# Side-chain swaps in a minibinder against molybdopterin-guanine dinucleotide biosynthesis protein B

The binder covers a helix, several strands and adjoining loops on molybdopterin-guanine dinucleotide biosynthesis protein B from an unclassified Paenibacillus. This surface mixes hydrophobic patches, charged side chains and exposed strand backbone. The 63-residue minibinder meets it with two helices and a strand that pairs with target strands on both sides.

Target sequence: MSITSYANTPGPGPKVVQVVGYKNTGKSTLTAALTREFSNRGLRVAVIKHDGHDHFQMDREGTDSHRFAEAGAGAVAVMSDTRTAILEKRAARLEDMLHYFKDYDWVLIEGHKQAPYPKLVMARSGEDLLLVQQLERVIGVVSWFPKEEVQNEADFDGQHVIEIDNKGIAWHSVHEPGQVVSVLLSSSR

Starting binder: MSEEERERERLIEEIEEDLRELIEILAAAPNVTVVQPIPEELVSDEEWQRLVRVFLEAWRRYF

This is the structural model for those sequences.
């Protein structure tokens, strides 16, 4: 007895990449550019913009874990023919959110730098490269400045460039998002 | 305004800017879905209503 007549067979799920970086490094600029590039190539993309306040006082015991659900709408969605935006008040795990997008080709996660997915690290200056050492699964740096600007410095930033190169982490320009997408599509095949 | 209130206001303003950026990402291409989850414990009901207002205003600017 075949059950395929009533079953929707889910696809293998979306590929995932994170766009991370310190505040004001242009995460949303890159996220928008990658979204455009994926869409121009006929790929369906969803974006999860994670609240970046993971340092907010959740490590303390206490009243926050016992807050009562408050009355009112817990989600707002606005839609057009081709676009959907959702604002949702929930204690949602990122993994649970990804299940909503199982039929998408890619999910871009802006933020949530401690999550276990492949990451692109934004850099506006050499100081921003410190984040690369703090995170797992960094597959690329995307910078506003040419790599050579910091590569020849004798200071702390130059050493980070050497370490990035030694780890095989790709270096990209924020101004060449098509190149970033091409690399992402090649790697995930 | 107390330091605690000032820090609280900065948090909410940052989330408001995140919402505007979310809609800008959405405007970049058709056939895109964007979502911003906000942990329940992060905002009060009053702050949530403020964020909803900003979200809808941002949408109206583009659509």
């Amino acid at each position: 007895m075949s059950i395929t007549s009533y079953a929707n067979t889910p696809g293998p799920g979306p590929k995932v990449v994170q766009v991370v970086g310190y505040k004001n490094t242009g995460k949303s600029t890159l996220t928008a550019a990658l979204t455009r590039e994926f869409s121009n190539r006929g790929l369906r993309v969803a974006v999860i913009k994670h609240d970046g306040h993971d340092h907010f006082q959740m490590d303390r015991e206490g009243t926050d874990s016992h807050r009562f659900a408050e009355a009112g709408a817990g989600a707002v969605a606005v839609m057009s023919d081709t676009r959907t935006a959702i604002l949702e008040k929930r204690a949602a795990r990122l993994e649970d959110m990804l299940h909503y997008f199982k039929d998408y080709d890619w999910v871009l996660i802006e933020g949530h730098k401690q999550a276990p997915y492949p990451k692109l690290v934004m850099a506006r200056s050499g100081e921003d490269l410190l984040l690369v050492q703090q995170l797992e699964r960094v597959i690329g740096v995307v910078s506003w400045f040419p790599k050579e600007e910091v590569q020849n410095e004798a200071d702390f930033d130059g050493q980070h460039v050497i370490e990035i190169d030694n780890k095989g982490i790709a270096w990209h320009s924020v101004h060449e998002p098509g190149q970033v997408v091409s690399v992402l599509l090649s790697s995930s095949r | 305004m107390s330091e605690e209130e000032r820090e609280r206001e900065r948090l909410i303003e940052e989330i408001e800017e995140d919402l505007r950026e979310l809609i800008e990402i959405l405007a970049a291409a058709p056939n895109v879905t964007v979502v911003q989850p906000i942990p329940e414990e992060l905002v009060s009901d009053e702050e949530w209503q403020r964020l909803v207002r900003v979200f809808l205003e941002a949408w109206r600017r583009y659509f």

Every structure and binding effect described here is computed, not measured. Each variant is compared with the parent sequence, the best design up to that point. Swapped residues always belong to the binder.

## 1. Positions 10 and 26

Glutamate stands in place of Arg10, which has no lasting target contact, and asparagine in place of first-helix Leu26, which rests against target Arg83, Thr84 and Ala85. The modelled interface improves, and both swaps carry forward. Asn26 retains only the Arg83 contacts, while Glu10 touches nothing consistently, so the contacts leave the gain unexplained.

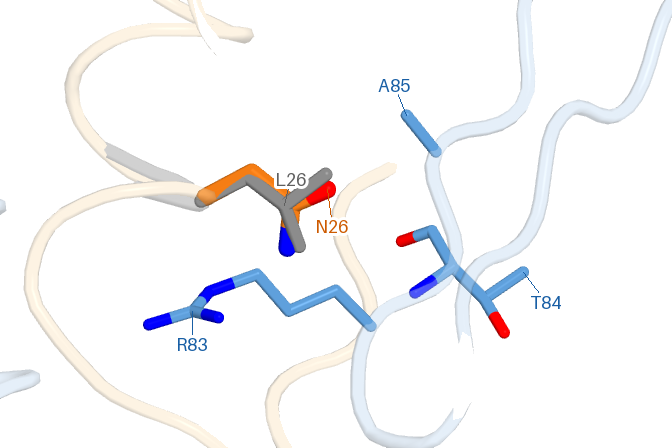
Asparagine in place of Leu26 near Arg83, Thr84 and Ala85, with the old side chain gray, the new orange and target residues blue. Dashes in these pictures mark polar contacts in a single prediction; the description keeps to bonds found in a majority of the models.

## 2. Positions 29 and 37

This variant has glycine in place of loop residue Ala29, which touches target Thr35, Arg36 and Arg83, and threonine in place of strand residue Pro37, which touches target Ile48. It is expected to be a stronger binder and becomes the parent sequence. Gly29 keeps only its backbone bond to Arg83. Thr37 hydrogen-bonds to target His50 and pairs with the Lys49 and Asp51 backbone, plausibly because it has the amide hydrogen that proline lacks.

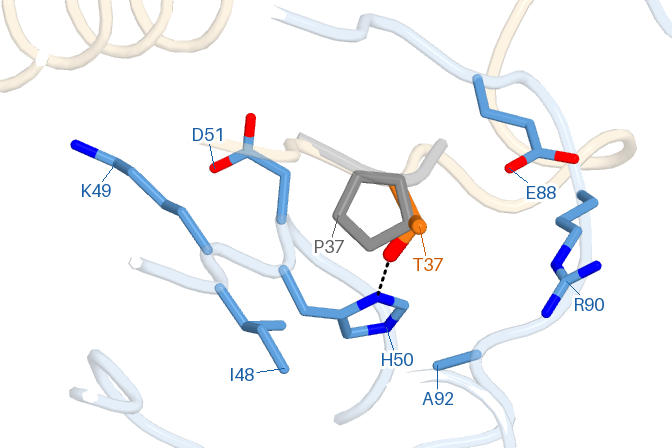
Threonine in place of Pro37, with target Ile48, Lys49, His50 and Asp51.

## 3. Position 59

The sole swap is leucine in place of second-helix Trp59, which covers target Val78, Met79, Arg83 and Ala85. The modelled interface deteriorates sharply. Leucine reaches only Val78 and Ala85, suggesting that this patch needs the indole's broad face.

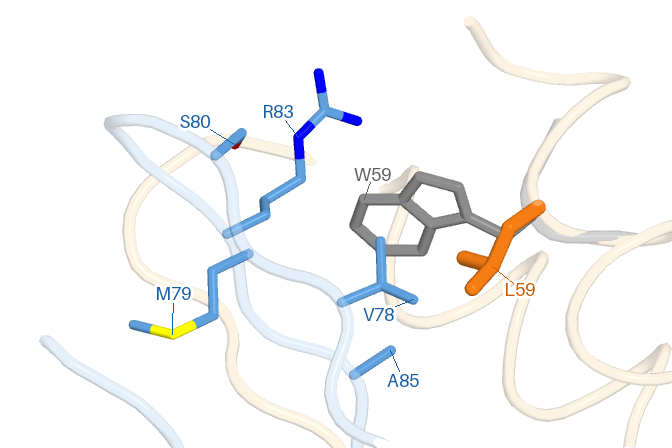
Leucine in place of Trp59, with target Val78, Met79, Arg83 and Ala85.

## 4. Positions 27 and 34

Isoleucine goes in place of Ala27, which grazes target Arg83, and phenylalanine in place of strand residue Val34, which contacts target Val47 and Ala85. A much weaker binder is expected. Ile27 remains peripheral. Phe34 reaches target Lys49 while binder Leu22 loses it, which may reflect crowding.

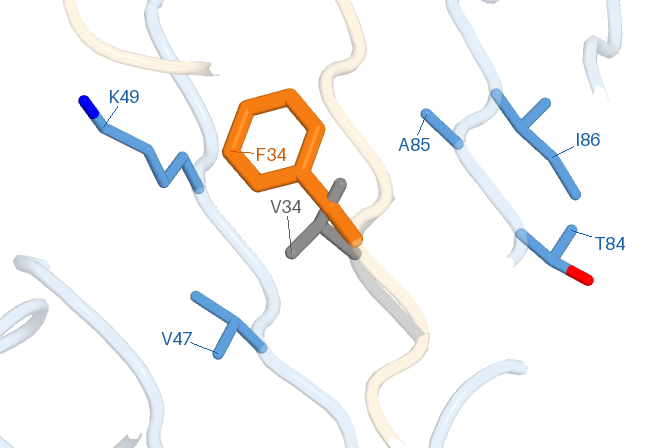
Phenylalanine in place of Val34, with target Val47, Lys49 and Ala85.

## 5. Position 36

Here methionine is in place of strand residue Gln36, which lies against target Lys49 and Leu87 and hydrogen-bonds to Asp51. The modelled interface improves, so the swap is kept. Met36 touches all three and preserves the strand pairing. A flexible nonpolar chain probably suits this site more than an amide, despite the lost hydrogen bond.

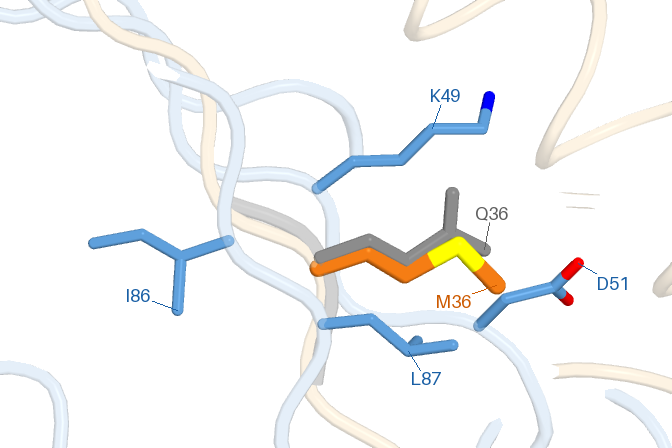
Methionine in place of Gln36, with target Lys49, Asp51 and Leu87.

## 6. Positions 35 and 56

Alanine is in place of strand residue Val35, which contacts target Ile48, Ile86, Met97 and Phe101, and glutamate in place of Leu56, which skims target Val76 and Val78. The variant is expected to be a weaker binder. Ala35 keeps its backbone pairing but packs only against Phe101, likely underfilling a hydrophobic pocket. Glu56 hardly meets the target.

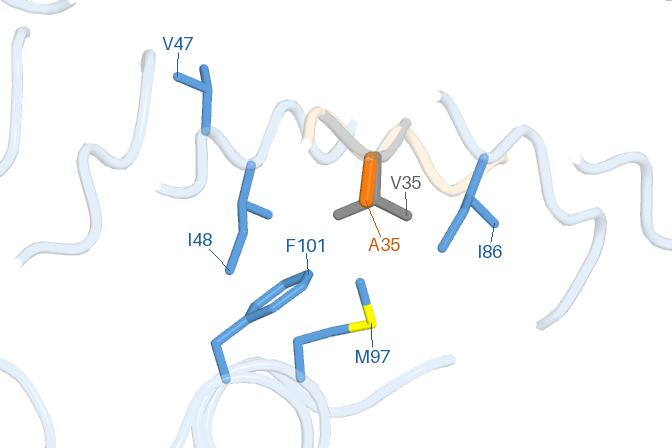
Alanine in place of Val35, with target Ile48, Ile86, Met97 and Phe101.

## 7. Positions 22 and 30

The swaps are tyrosine in place of first-helix Leu22, which leans on target Lys49, and alanine in place of loop residue Pro30, whose backbone bonds to target Ser39. A far weaker binder is expected, and no reliable binding arrangement emerges. Added bulk or a looser loop could be responsible, but there are no trustworthy contacts to decide.

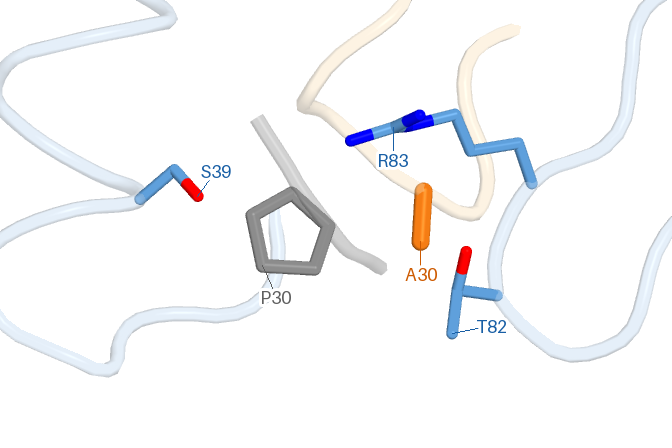
Alanine in place of Pro30, overlaid on the parent's pose, with target Ser39, Thr82 and Arg83.

## 8. Positions 28 and 40

This variant carries isoleucine in place of Ala28, which touches target Thr35 and Arg36, and aspartate in place of loop residue Glu40, which touches target Glu70 and Lys89. The modelled interface deteriorates. Ile28 adds target Ala32, and Asp40 trades its packing for a hydrogen bond to the Arg90 backbone. Binder Glu21 also loses its salt bridge to target Lys49, perhaps because the first helix shifts.

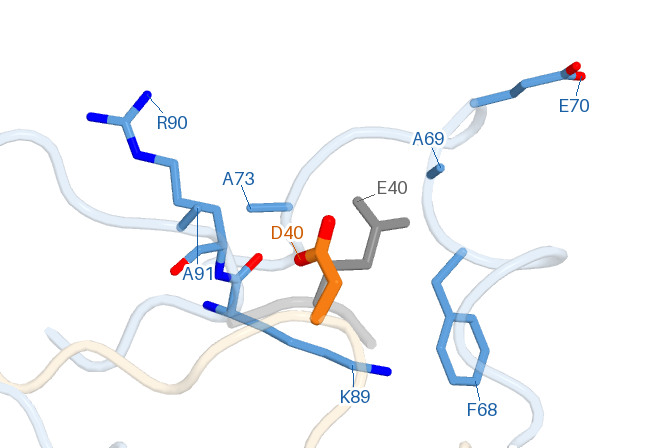
Aspartate in place of Glu40, with target Glu70, Lys89 and Arg90.

## 9. Positions 31 and 34

Tyrosine appears in place of loop residue Asn31, which pairs with the target Thr82 backbone, and serine in place of Val34, which contacts target Val47 and Ala85. The result is expected to be a weaker binder. Tyr31 adds packing against Thr82, but Ser34 keeps only backbone bonds. Together with the phenylalanine variant, this suggests that position 34 needs a medium-sized hydrophobe.

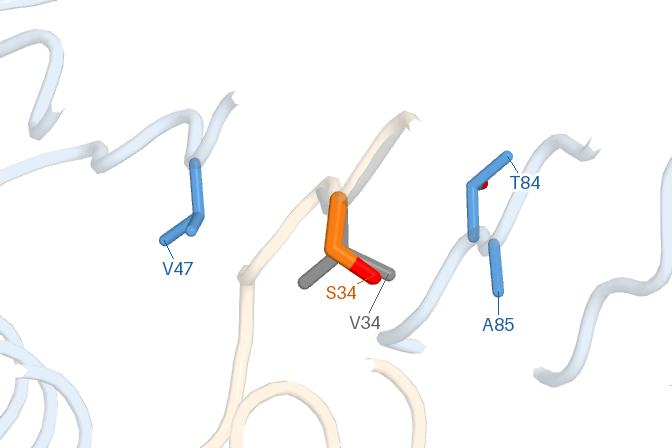
Serine in place of Val34, with target Val47, Thr84 and Ala85.

## 10. Positions 32 and 40

Alanine is in place of strand residue Val32, which touches target Thr35 and pairs with Thr84, and proline in place of Glu40, which touches target Glu70 and Lys89. The modelled interface improves, making this the parent sequence. Ala32 keeps only the pairing, while Pro40 settles against target Lys89, Arg90 and Ala91. Proline may stiffen the loop, and it removes an acid near Glu70, although either swap could account for the gain.

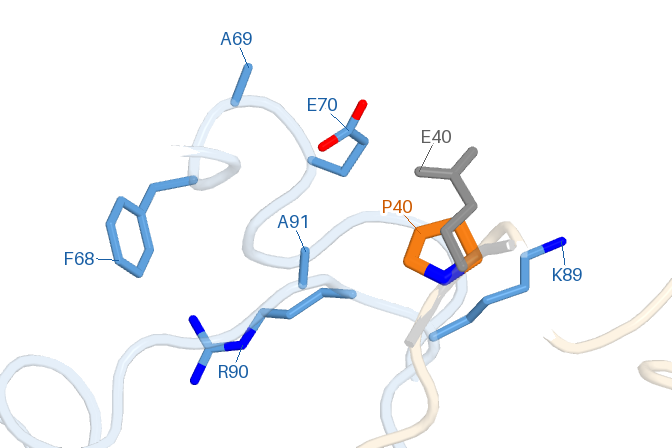
Proline in place of Glu40, with target Glu70, Lys89, Arg90 and Ala91.

## 11. Positions 30 and 40

Glycine goes in place of Pro30, which contacts target Ser39 and Thr82, and serine in place of Pro40, which contacts target Lys89, Arg90 and Ala91. The modelled interface deteriorates markedly. Gly30 makes only backbone bonds, and Ser40 merely brushes the target. Both loops lose packing and presumably rigidity.

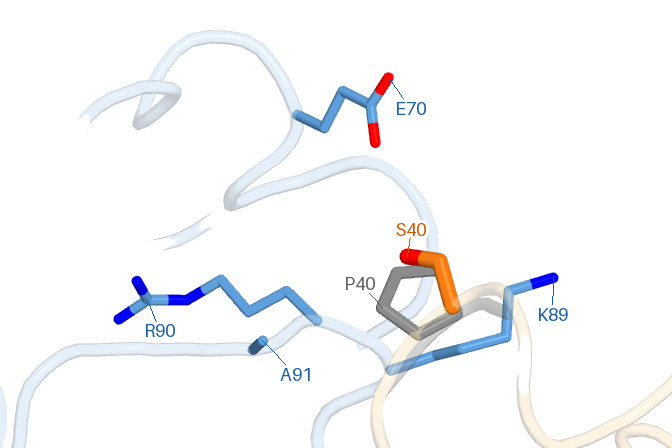
Serine in place of Pro40, with target Lys89, Arg90 and Ala91.

## 12. Positions 32 and 38

The strand receives glycine in place of Ala32, which pairs with target Thr84, and leucine in place of Ile38, which rests on target Leu87. A weaker binder is expected. Gly32 adds pairing with target Thr82, while Leu38 exchanges Leu87 for the charged Asp51, probably a poorer partner. Both new residues also favor strands less than the old ones.

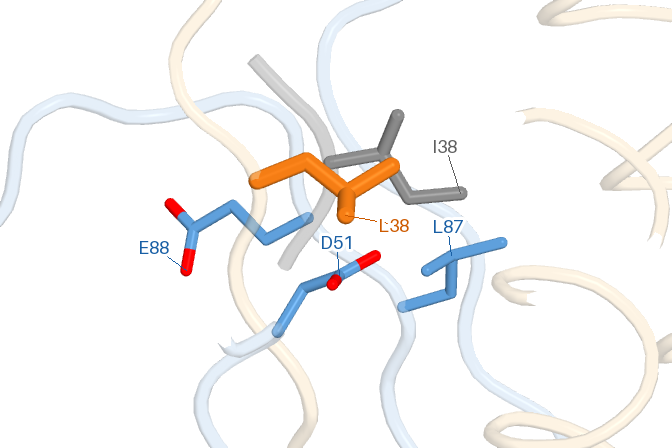
Leucine in place of Ile38, with target Asp51, Leu87 and Glu88.

## 13. Positions 26 and 52

Glutamine is in place of Asn26, which contacts target Arg83, and alanine in place of second-helix Val52, which sits on target Val76. This variant is expected to be a much weaker binder. Gln26 exchanges a hydrogen bond to Arg83 for one to the target Thr84 backbone. Ala52 scarcely reaches Val76, and that lost hydrophobic contact may contribute.

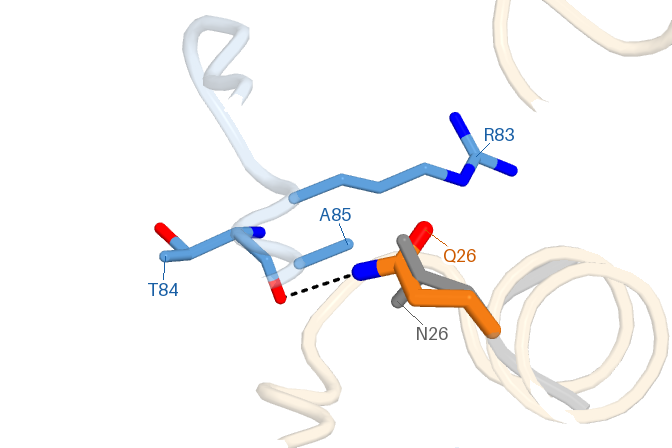
Glutamine in place of Asn26, with target Arg83, Thr84 and Ala85.

## 14. Positions 55 and 56

The second helix takes glutamate in place of Phe55, which spans target Val76, Val78, Ala85, Ile86 and Leu87, and alanine in place of Leu56, which skims the two valines. The modelled interface deteriorates substantially. Glu55 bonds to the Leu87 backbone but packs only against the valines, and Ala56 loses contact. Burying a charge on this hydrophobic patch is likely costly.

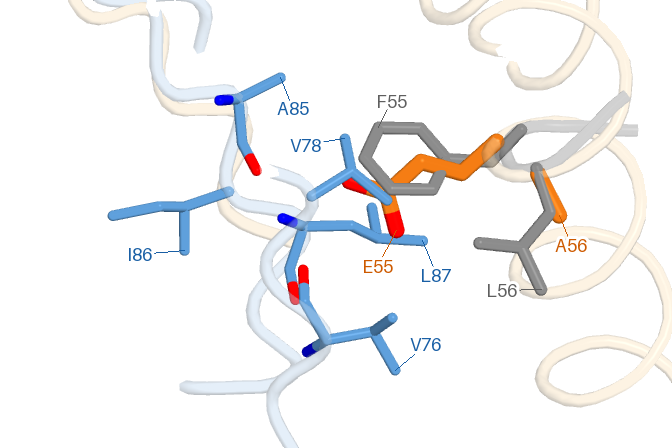
Glutamate in place of Phe55 and alanine in place of Leu56, with target Val76, Val78, Ala85 and Leu87.

## 15. Positions 30 and 32

This variant places glutamate in place of Pro30, which contacts target Ser39 and Thr82, and tyrosine in place of Ala32, which pairs with target Thr84. It is expected to be a far weaker binder. Glu30 makes only glancing contact, while Tyr32 reaches target Thr35 and Ser39. Binder Thr33 loses its pairing with target Val45, hinting at a displaced strand.

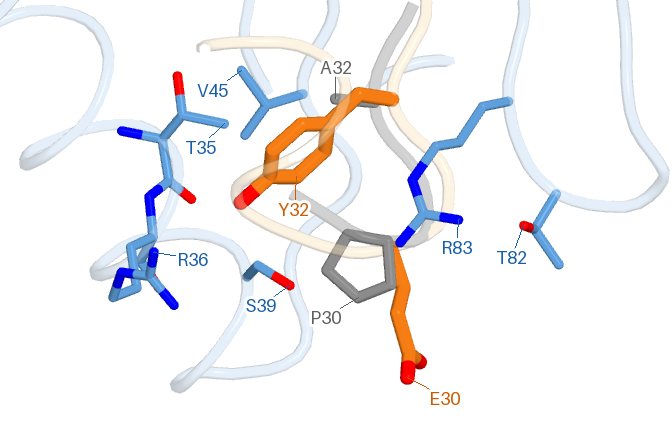
Glutamate in place of Pro30 and tyrosine in place of Ala32, with target Thr35, Ser39 and Thr82.

## 16. Positions 21 and 63

Asparagine stands in place of first-helix Glu21, which touches target Ser28 and forms a salt bridge with Lys49 near Glu110, and leucine in place of terminal Phe63, which lies against target Arg83. The modelled interface deteriorates steeply. Asn21 keeps only Ser28, and Leu63 hardly reaches Arg83. The lost charge pair and aromatic contact probably outweigh any relief of repulsion from Glu110.

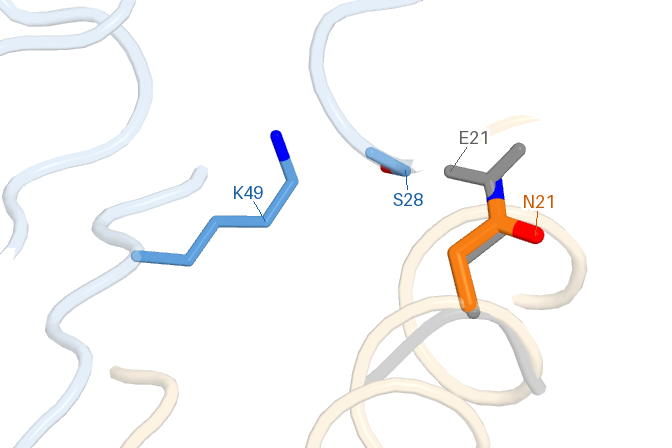
Asparagine in place of Glu21, with target Ser28 and Lys49.

## 17. Positions 38 and 43

Threonine is in place of Ile38, which rests on target Leu87 and pairs with Glu88 and Arg90, and serine in place of loop residue Val43, which grazes target Lys89. A much weaker binder is expected. Ser43 remains marginal, and Thr38 retains only the Glu88 pairing. As with leucine at this position, losing Leu87 is a plausible cause.

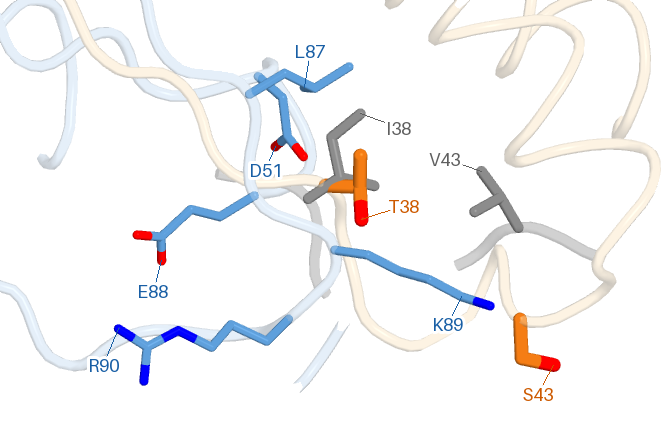
Threonine in place of Ile38 and serine in place of Val43, with target Leu87, Glu88, Lys89 and Arg90.

## The best design and what the predictions favor

Variant 10 is the best overall, carrying Glu10, Asn26, Gly29, Ala32, Met36, Thr37 and Pro40. It is expected to be a far stronger binder than the starting design, and its interface is modelled with confidence.

Final binder: MSEEEREREELIEEIEEDLRELIEINAAGPNATVVMTIPPELVSDEEWQRLVRVFLEAWRRYF

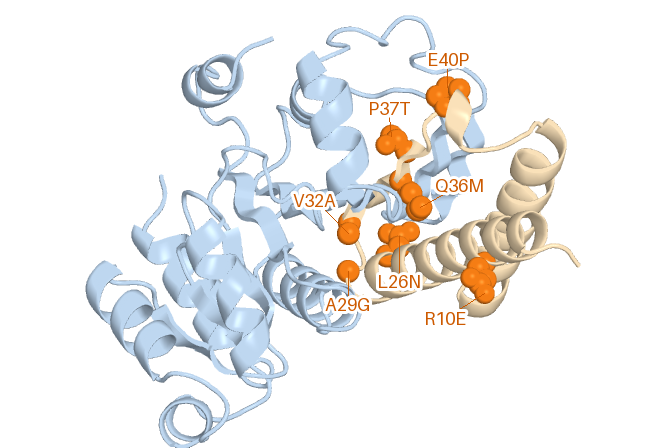
The final complex, with the target pale blue, the binder pale orange and side chains that differ from the start as orange spheres.

The predictions favor a binder strand paired along both edges, with valines at 34 and 35, methionine at 36, threonine at 37 and isoleucine at 38 against target Leu87. On the second helix, they favor Val52 and the aromatics Phe55 and Trp59 over the hydrophobic patch around target Val76 and Val78. The best design also keeps Glu21 and Leu22 at target Lys49, Phe63 at target Arg83, alanine at 32 and prolines at 30 and 40.

The predictions disfavor small or polar residues at the hydrophobic anchors, bulky rings at 22, 32 and 34, and replacement of either loop proline. Only the swaps at 36 and 59 are tested alone, so the other preferences are inferences from paired changes.